Student: Which surface does this 92-residue minibinder cover on its target, a DUF86 domain-containing protein from the Microgenomates group?

The target is: MLDRGMIDKRITKIQQELRYLEDFQDFTFDDVAKDYKTHHVVERIIEVVVGYAIDINQHLIVEQGKGNLPFDFKESFLLLEGLGIYPKEFAEKISKSVGLRNILVHGYTKLDEKKFYSSIKDCYRDYTQYCRYIIDYLKKTS

The starting binder is: MLEEAIKEIKELFDKYGIKYKYVQELYDYIMILFKADSKNGKNLYEKLKEVEDKLPIAVLKGKKGKVILLIEANEEDLKEVIEELKKILKNI

This is the structural model for those sequences.
Amino acid sequence: MLDRGMIDKRITKIQQELRYLEDFQDFTFDDVAKDYKTHHVVERIIEVVVGYAIDINQHLIVEQGKGNLPFDFKESFLLLEGLGIYPKEFAEKISKSVGLRNILVHGYTKLDEKKFYSSIKDCYRDYTQYCRYIIDYLKKTS
Amino acid sequence: MLEEAIKEIKELFDKYGIKYKYVQELYDYIMILFKADSKNGKNLYEKLKEVEDKLPIAVLKGKKGKVILLIEANEEDLKEVIEELKKILKNI
Repeated sequence: MLDRGMIDKRITKIQQELRYLEDFQDFTFDDVAKDYKTHHVVERIIEVVVGYAIDINQHLIVEQGKGNLPFDFKESFLLLEGLGIYPKEFAEKISKSVGLRNILVHGYTKLDEKKFYSSIKDCYRDYTQYCRYIIDYLKKTS
Repeated sequence: MLEEAIKEIKELFDKYGIKYKYVQELYDYIMILFKADSKNGKNLYEKLKEVEDKLPIAVLKGKKGKVILLIEANEEDLKEVIEELKKILKNI
């Protein structure tokens, strides 16, 4: 059974986190990348956004007829295309964000600062669109 | 606690005419977005930047006069930063 309340809560949280991430786009690459506290906050925002999206993905895969959960979080984004949630091109694009945003695997080690800063913009763009696709899908299945 | 510290910071900013979008807990920090386009906002930013290395804070200035201030969200660090904010704002 599709838990719409669970999905709605996670979408709301993602959207709030994206509003914080939007504010960081007005700041210079050097400022965001140089400061440990700023870098840490942005990492946590991205981790929460991606994590909640994976929770939504896994729920939809189980409840909408895929059956088995993938071990690979990247695949969870790809499988939503098979459910008709978004086109293949978007599925491929957003699935790559898991690899770029898996900051927890590296712990507190400093990453390539340019890739980190570009992830702010990509995360904002892609997850804003992700939320739109999920919301539209829920409306169609009402 | 954190709610009391947030309230106190908001009251200080209101008292001294510092325009802000939010003052809130975000993960391990209190995150503040304020504007440095007024006289007092600009002076606050400049003073915070002067002492940034001595306090448990980060201060970033962005486009359109936006300033992000991050403060470590623990009792000891918050007390220290709030006392410094009071000193700065009284002399702004």

Tutor: Its sheet covers a mostly helical face, where target Tyr20, Phe24, Phe27 and Val41 offer nonpolar surface among charged residues such as Asp23, Lys37 and Arg44. All structures and binding effects here are computed, not measured. Each step alters the incumbent, the best binder so far.

Student: What about Lys61 to Thr with Val67 to Tyr?

Tutor: Predicted binding is reduced. Both strand positions only graze the target before and after, so their contacts explain little, though binder Lys66 stops packing against target Asp26.

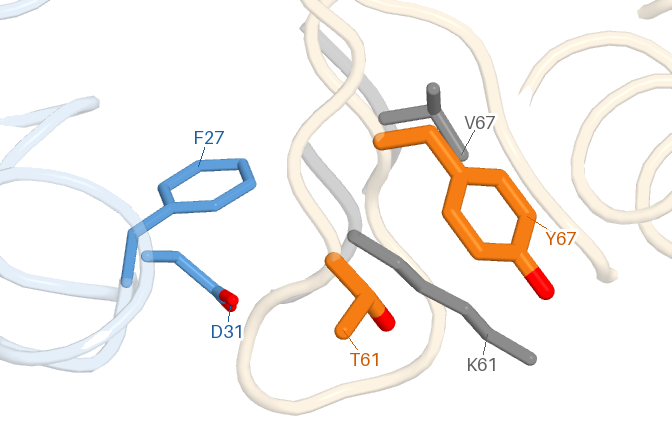
Lys61 to Thr and Val67 to Tyr near target Phe27 and Asp31, with old side chains gray, new ones orange and target residues blue. Here and below, any dashes link polar atoms that lie close in one sampled model; only those that persist from model to model count as bonds in the text.

Student: And Leu60 to Phe with Glu72 to Arg?

Tutor: The calculation disfavors them. In strand 3, Phe60 keeps leucine's contacts and adds target Asp35. In strand 4, Arg72 gives up target Lys37, possibly through charge repulsion.

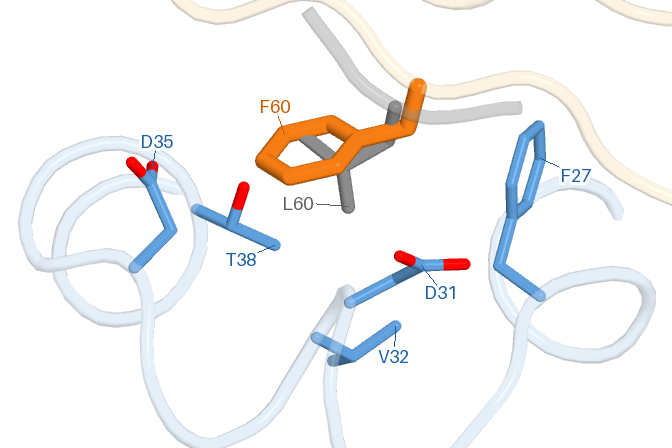
Leu60 to Phe beside target Phe27, Asp31, Asp35 and Thr38.

Student: Leu33 to Ala with Ala58 to Met?

Tutor: A large predicted loss, with no reliable pose to inspect. Leu33 in strand 2 normally rests on target Asp23, and Ala58 in strand 3 on target Lys37; either change could be responsible.

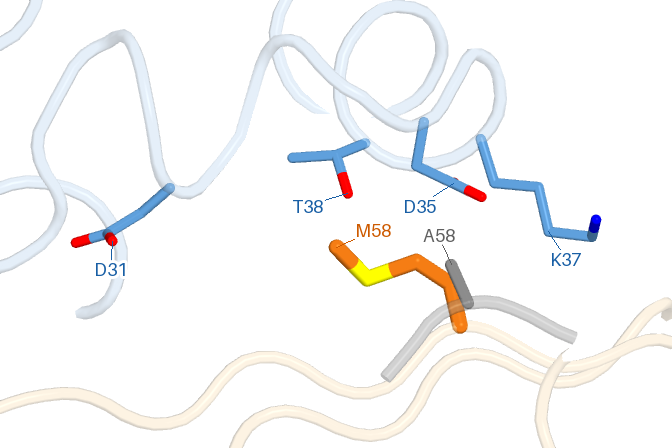
Ala58 to Met near target Asp35, Lys37 and Thr38.

Student: How does Ile68 to Val fare with Glu72 to Arg?

Tutor: The predicted effect is negative. The shorter valine in strand 4 keeps target Phe27 but loses Phe24, perhaps leaving a gap. Arg72 again loses target Lys37, so the cause is ambiguous.

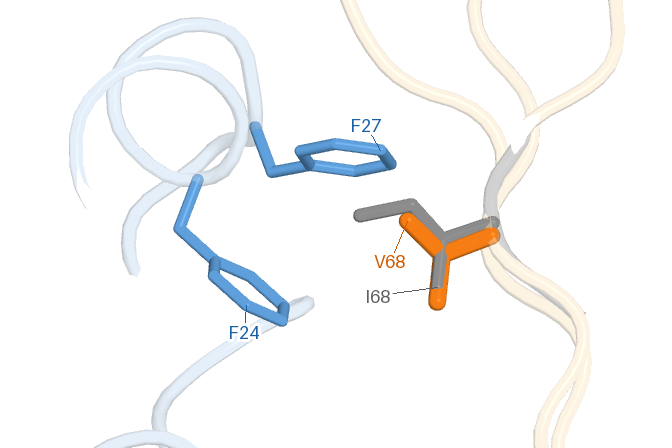
Ile68 to Val beside target Phe24 and Phe27.

Student: In the loop, Tyr27 to Phe with Asp28 to Ser?

Tutor: Predicted binding is essentially unchanged. The ring still lies against target Arg44, Ile45 and Val48 without its hydrogen bond to Glu17, and serine only brushes target His40. Those lost contacts seem dispensable here.

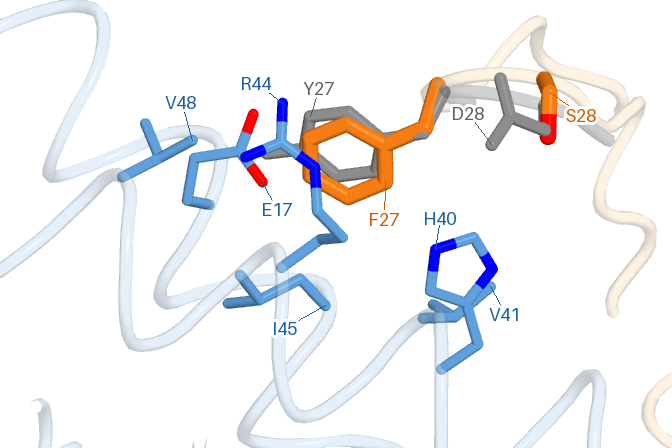
Tyr27 to Phe and Asp28 to Ser near target Glu17, His40 and Arg44.

Student: Ala58 to Ile with Ile68 to Gln?

Tutor: The calculation strongly disfavors this step and yields no trustworthy pose. Polar glutamine plausibly suits target Phe24 and Phe27 poorly, while branched isoleucine might crowd target Lys37.

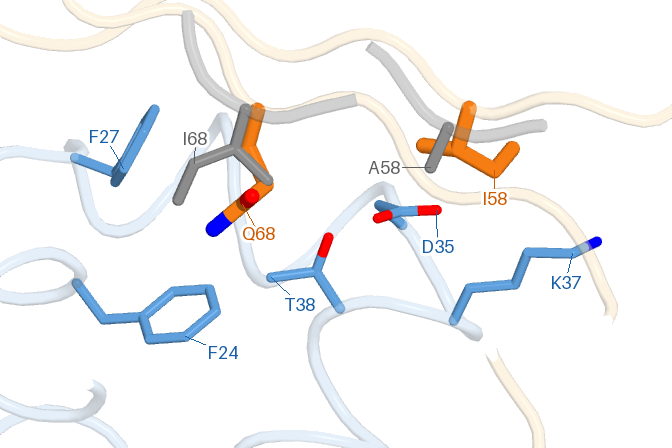
Ala58 to Ile and Ile68 to Gln near target Phe24, Phe27 and Lys37.

Student: What of Met31 to Glu with Ile68 to Pro?

Tutor: They are predicted to be highly deleterious, and the placement is uncertain. Both original side chains cover target Phe24. Burying a charge there could be costly, and proline may disrupt strand 4.

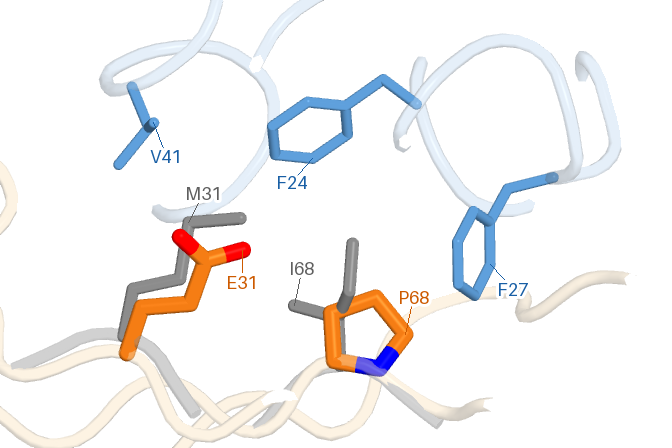
Met31 to Glu and Ile68 to Pro, overlaid on the earlier pose, near target Phe24, Phe27 and Val41.

Student: Ala58 to Lys with Asp77 to Glu?

Tutor: The pair is predicted to be neutral, so the starting design remains the incumbent. Lys58 keeps target Lys37 and adds a salt bridge to target Asp35, without evident benefit. Position 77, in helix 3, makes no lasting contact.

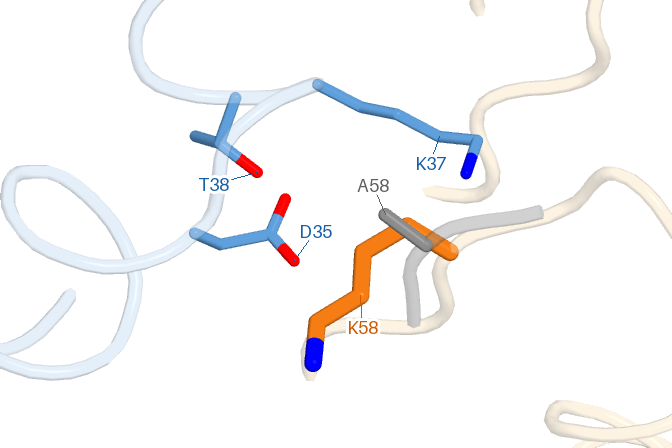
Ala58 to Lys beside target Asp35 and Lys37.

Student: And Asp28 to Glu with Lys61 to Tyr?

Tutor: Predicted binding is improved, and both enter the incumbent. Glu28 still touches target His40 and now forms a salt bridge with target Arg44, probably thanks to its extra methylene. Position 61 remains peripheral, though its contribution isn't isolated.

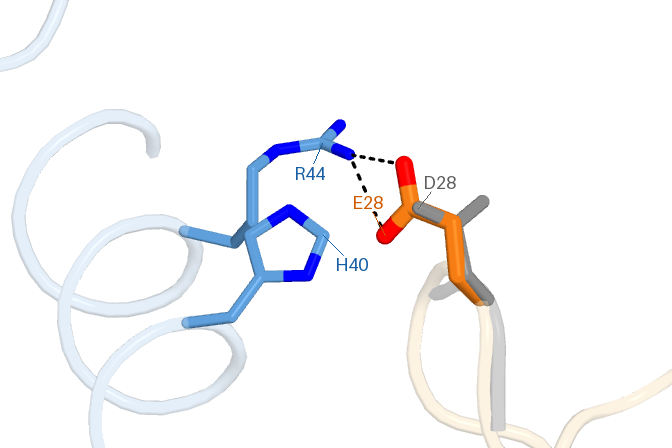
Asp28 to Glu beside target His40 and Arg44.

Student: Tyr22 to Ser with Glu28 to Asp?

Tutor: The predicted effect is strongly negative. In strand 1, serine loses both the packing against target Tyr20 and the hydrogen bond to target Asp23. Asp28 drops the bridge to target Arg44. Both losses may matter.

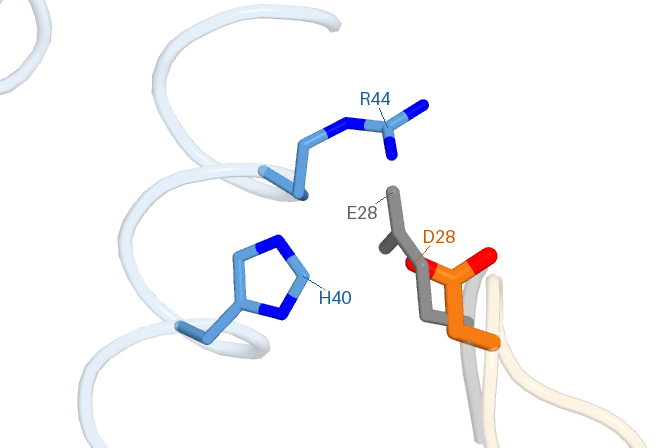
Glu28 to Asp beside target His40 and Arg44.

Student: What about Leu26 to Asp with Leu60 to Val?

Tutor: Predicted binding is sharply reduced, with no dependable pose. Aspartate would bring charge to where Leu26 meets target Tyr20 and Val41, and valine may cover target Phe27, Asp31 and Thr38 less well.

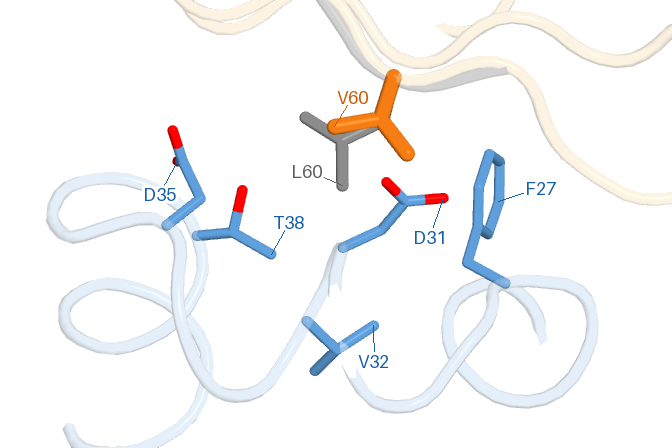
Leu60 to Val, overlaid on the earlier pose, near target Phe27, Asp31 and Thr38.

Student: In strand 4, Lys66 to Thr with Leu70 to Phe?

Tutor: That brings a large predicted loss. Thr66 trades a salt bridge with target Asp26 for contact with target Phe27. Phe70 adds target Phe24 to Lys37, Thr38 and Val41, but may be too bulky; extra contacts need not mean better fit.

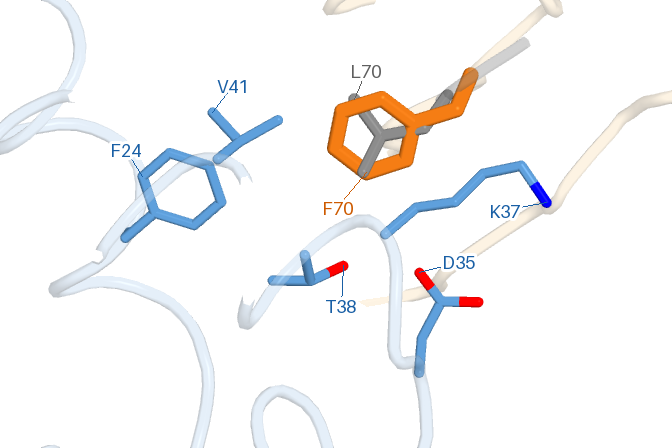
Leu70 to Phe among target Phe24, Lys37, Thr38 and Val41.

Student: Gln24 to Glu with Tyr27 to His?

Tutor: The calculation favors this step, and both carry forward. Glu24, in strand 1, hydrogen-bonds to target Tyr20, where the preceding incumbent's glutamine only packs. His27 keeps the bond to target Glu17 and contact with Arg44 and Val48, while binder Leu26 takes over target Ile45. The smaller ring may let its neighbors settle closer.

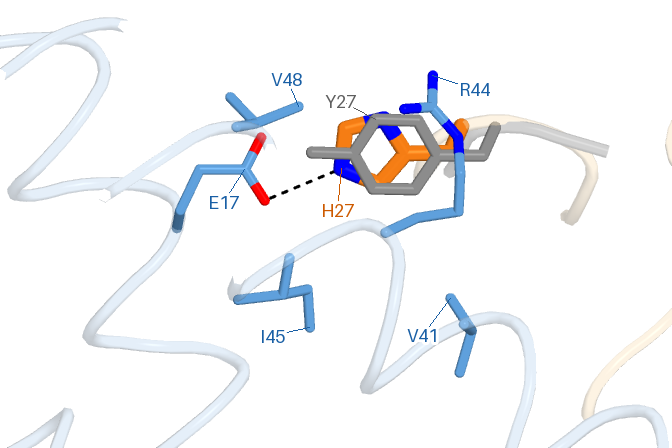
Tyr27 to His near target Glu17, Arg44, Ile45 and Val48.

Student: And Glu24 to Gln with Tyr61 to Lys?

Tutor: They are predicted to be deleterious. Gln24 loses the hydrogen bond to target Tyr20, while position 61 stays marginal. That suggests carboxylate is the better partner for the tyrosine's hydroxyl.

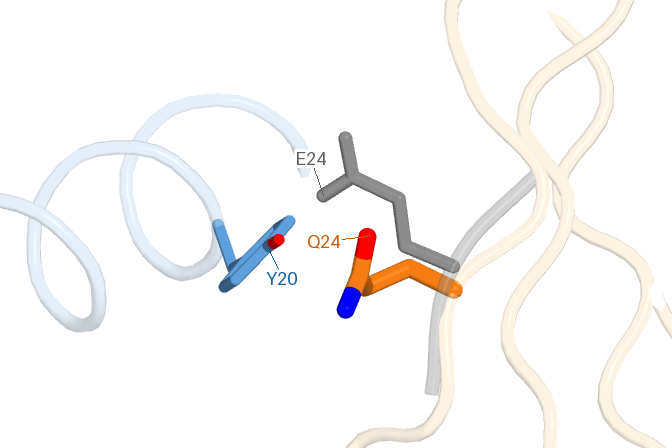
Glu24 to Gln beside target Tyr20.

Student: Tyr61 to Lys with Glu72 to Asp?

Tutor: The predicted effect is neutral, and the incumbent stays. Asp72 turns packing against target Lys37 into a salt bridge, and Lys61 hardly reaches the target. Unless these offset each other, the previous loss probably stems from position 24.

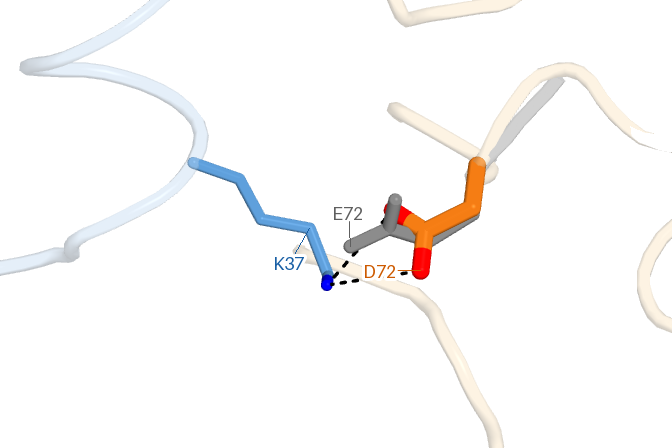
Glu72 to Asp beside target Lys37.

Student: How about Leu26 to His with Lys63 to Asn?

Tutor: A predicted loss. His26 leaves target Val41 and hydrogen-bonds to target Glu17, apparently displacing binder His27 from that partner and from target Val48. Asn63 keeps the backbone hydrogen bond to target Asp26, making it the less likely cause.

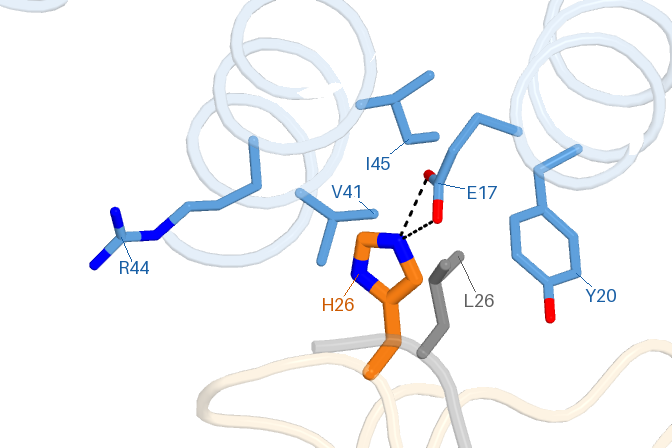
Leu26 to His near target Glu17, Tyr20, Val41 and Ile45.

Student: Leu26 to Val with Pro56 to Arg?

Tutor: The pair is predicted to be beneficial and joins the incumbent. Valine preserves nonpolar packing against target Tyr20, Val41 and Ile45. In a loop, Arg56 gains a backbone hydrogen bond to target Lys37, which proline only skims. Either substitution might supply the gain.

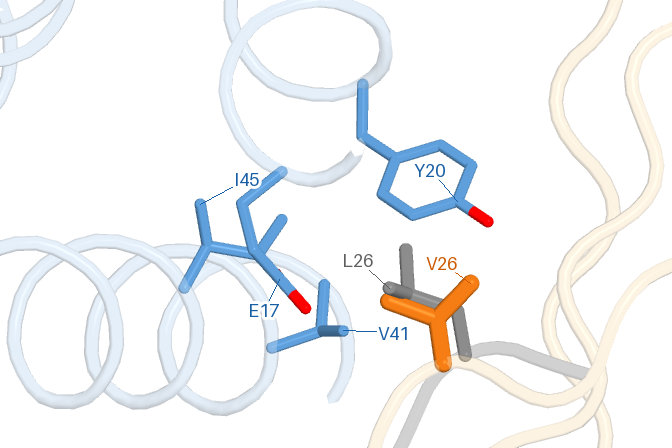
Leu26 to Val among target Tyr20, Val41 and Ile45.

Student: Glu25 to Pro with Ile68 to Leu?

Tutor: Predicted binding is about unchanged, so neither is kept. Position 25 scarcely meets target Tyr20 either way, and leucine, like isoleucine, covers both target Phe24 and Phe27.

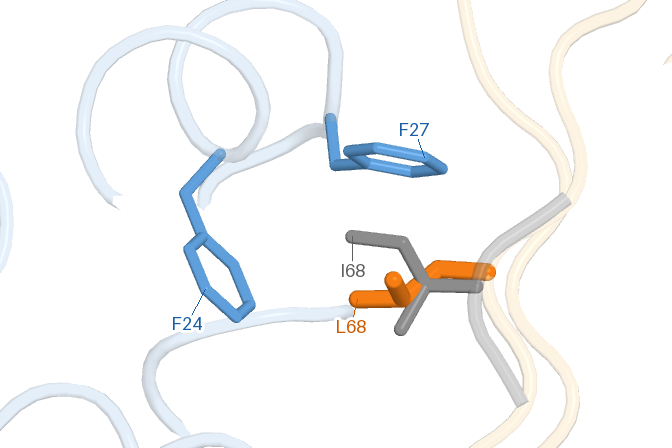
Ile68 to Leu beside target Phe24 and Phe27.

Student: And His27 to Met with Ala58 to Ile?

Tutor: They are strongly disfavored by the calculation. Methionine keeps only target Arg44, losing Glu17, Ile45 and Val48, and neighboring binder residues lose packing too. A ring may brace this loop, but Ile58, still against target Lys37, could share the blame.

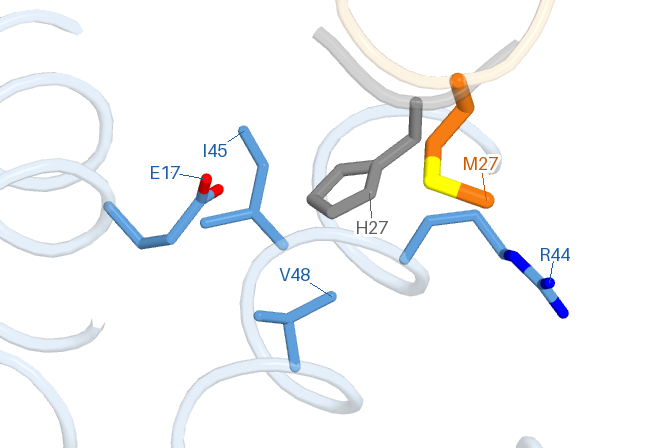
His27 to Met near target Glu17, Arg44, Ile45 and Val48.

Student: Which design comes out best overall?

Tutor: The incumbent carrying Gln24 to Glu, Leu26 to Val, Tyr27 to His, Asp28 to Glu, Pro56 to Arg and Lys61 to Tyr. It shows a large predicted gain over the start, with a confidently modelled interface.

Its sequence is: MLEEAIKEIKELFDKYGIKYKYVEEVHEYIMILFKADSKNGKNLYEKLKEVEDKLRIAVLYGKKGKVILLIEANEEDLKEVIEELKKILKNI

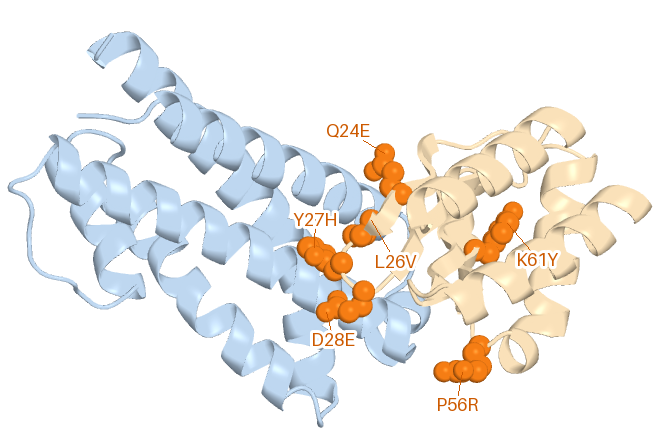
The final complex, target pale blue and binder pale orange, with side chains that differ from the start as orange spheres.

Student: So what does this target want from a binder?

Tutor: Paired substitutions leave individual roles tentative, but the predictions favor nonpolar cover for its aromatic face: binder Met31 and Ile or Leu at 68 over target Phe24, Leu60 on target Phe27, and Leu70 and Val or Leu at 26 on target Val41. They also favor Tyr22 against target Tyr20, and a ring at binder position 27.

Around that core, they favor polar partners: Glu24 for target Tyr20, Glu28 for target Arg44, Lys66 for target Asp26, and an acid at 72 plus a backbone hydrogen bond from 56 for target Lys37. They argue against polar residues at binder positions 26, 31 and 68, proline at 68, trimming 22 or 33, phenylalanine at 60 or 70, isoleucine or methionine at 58, and arginine at 72.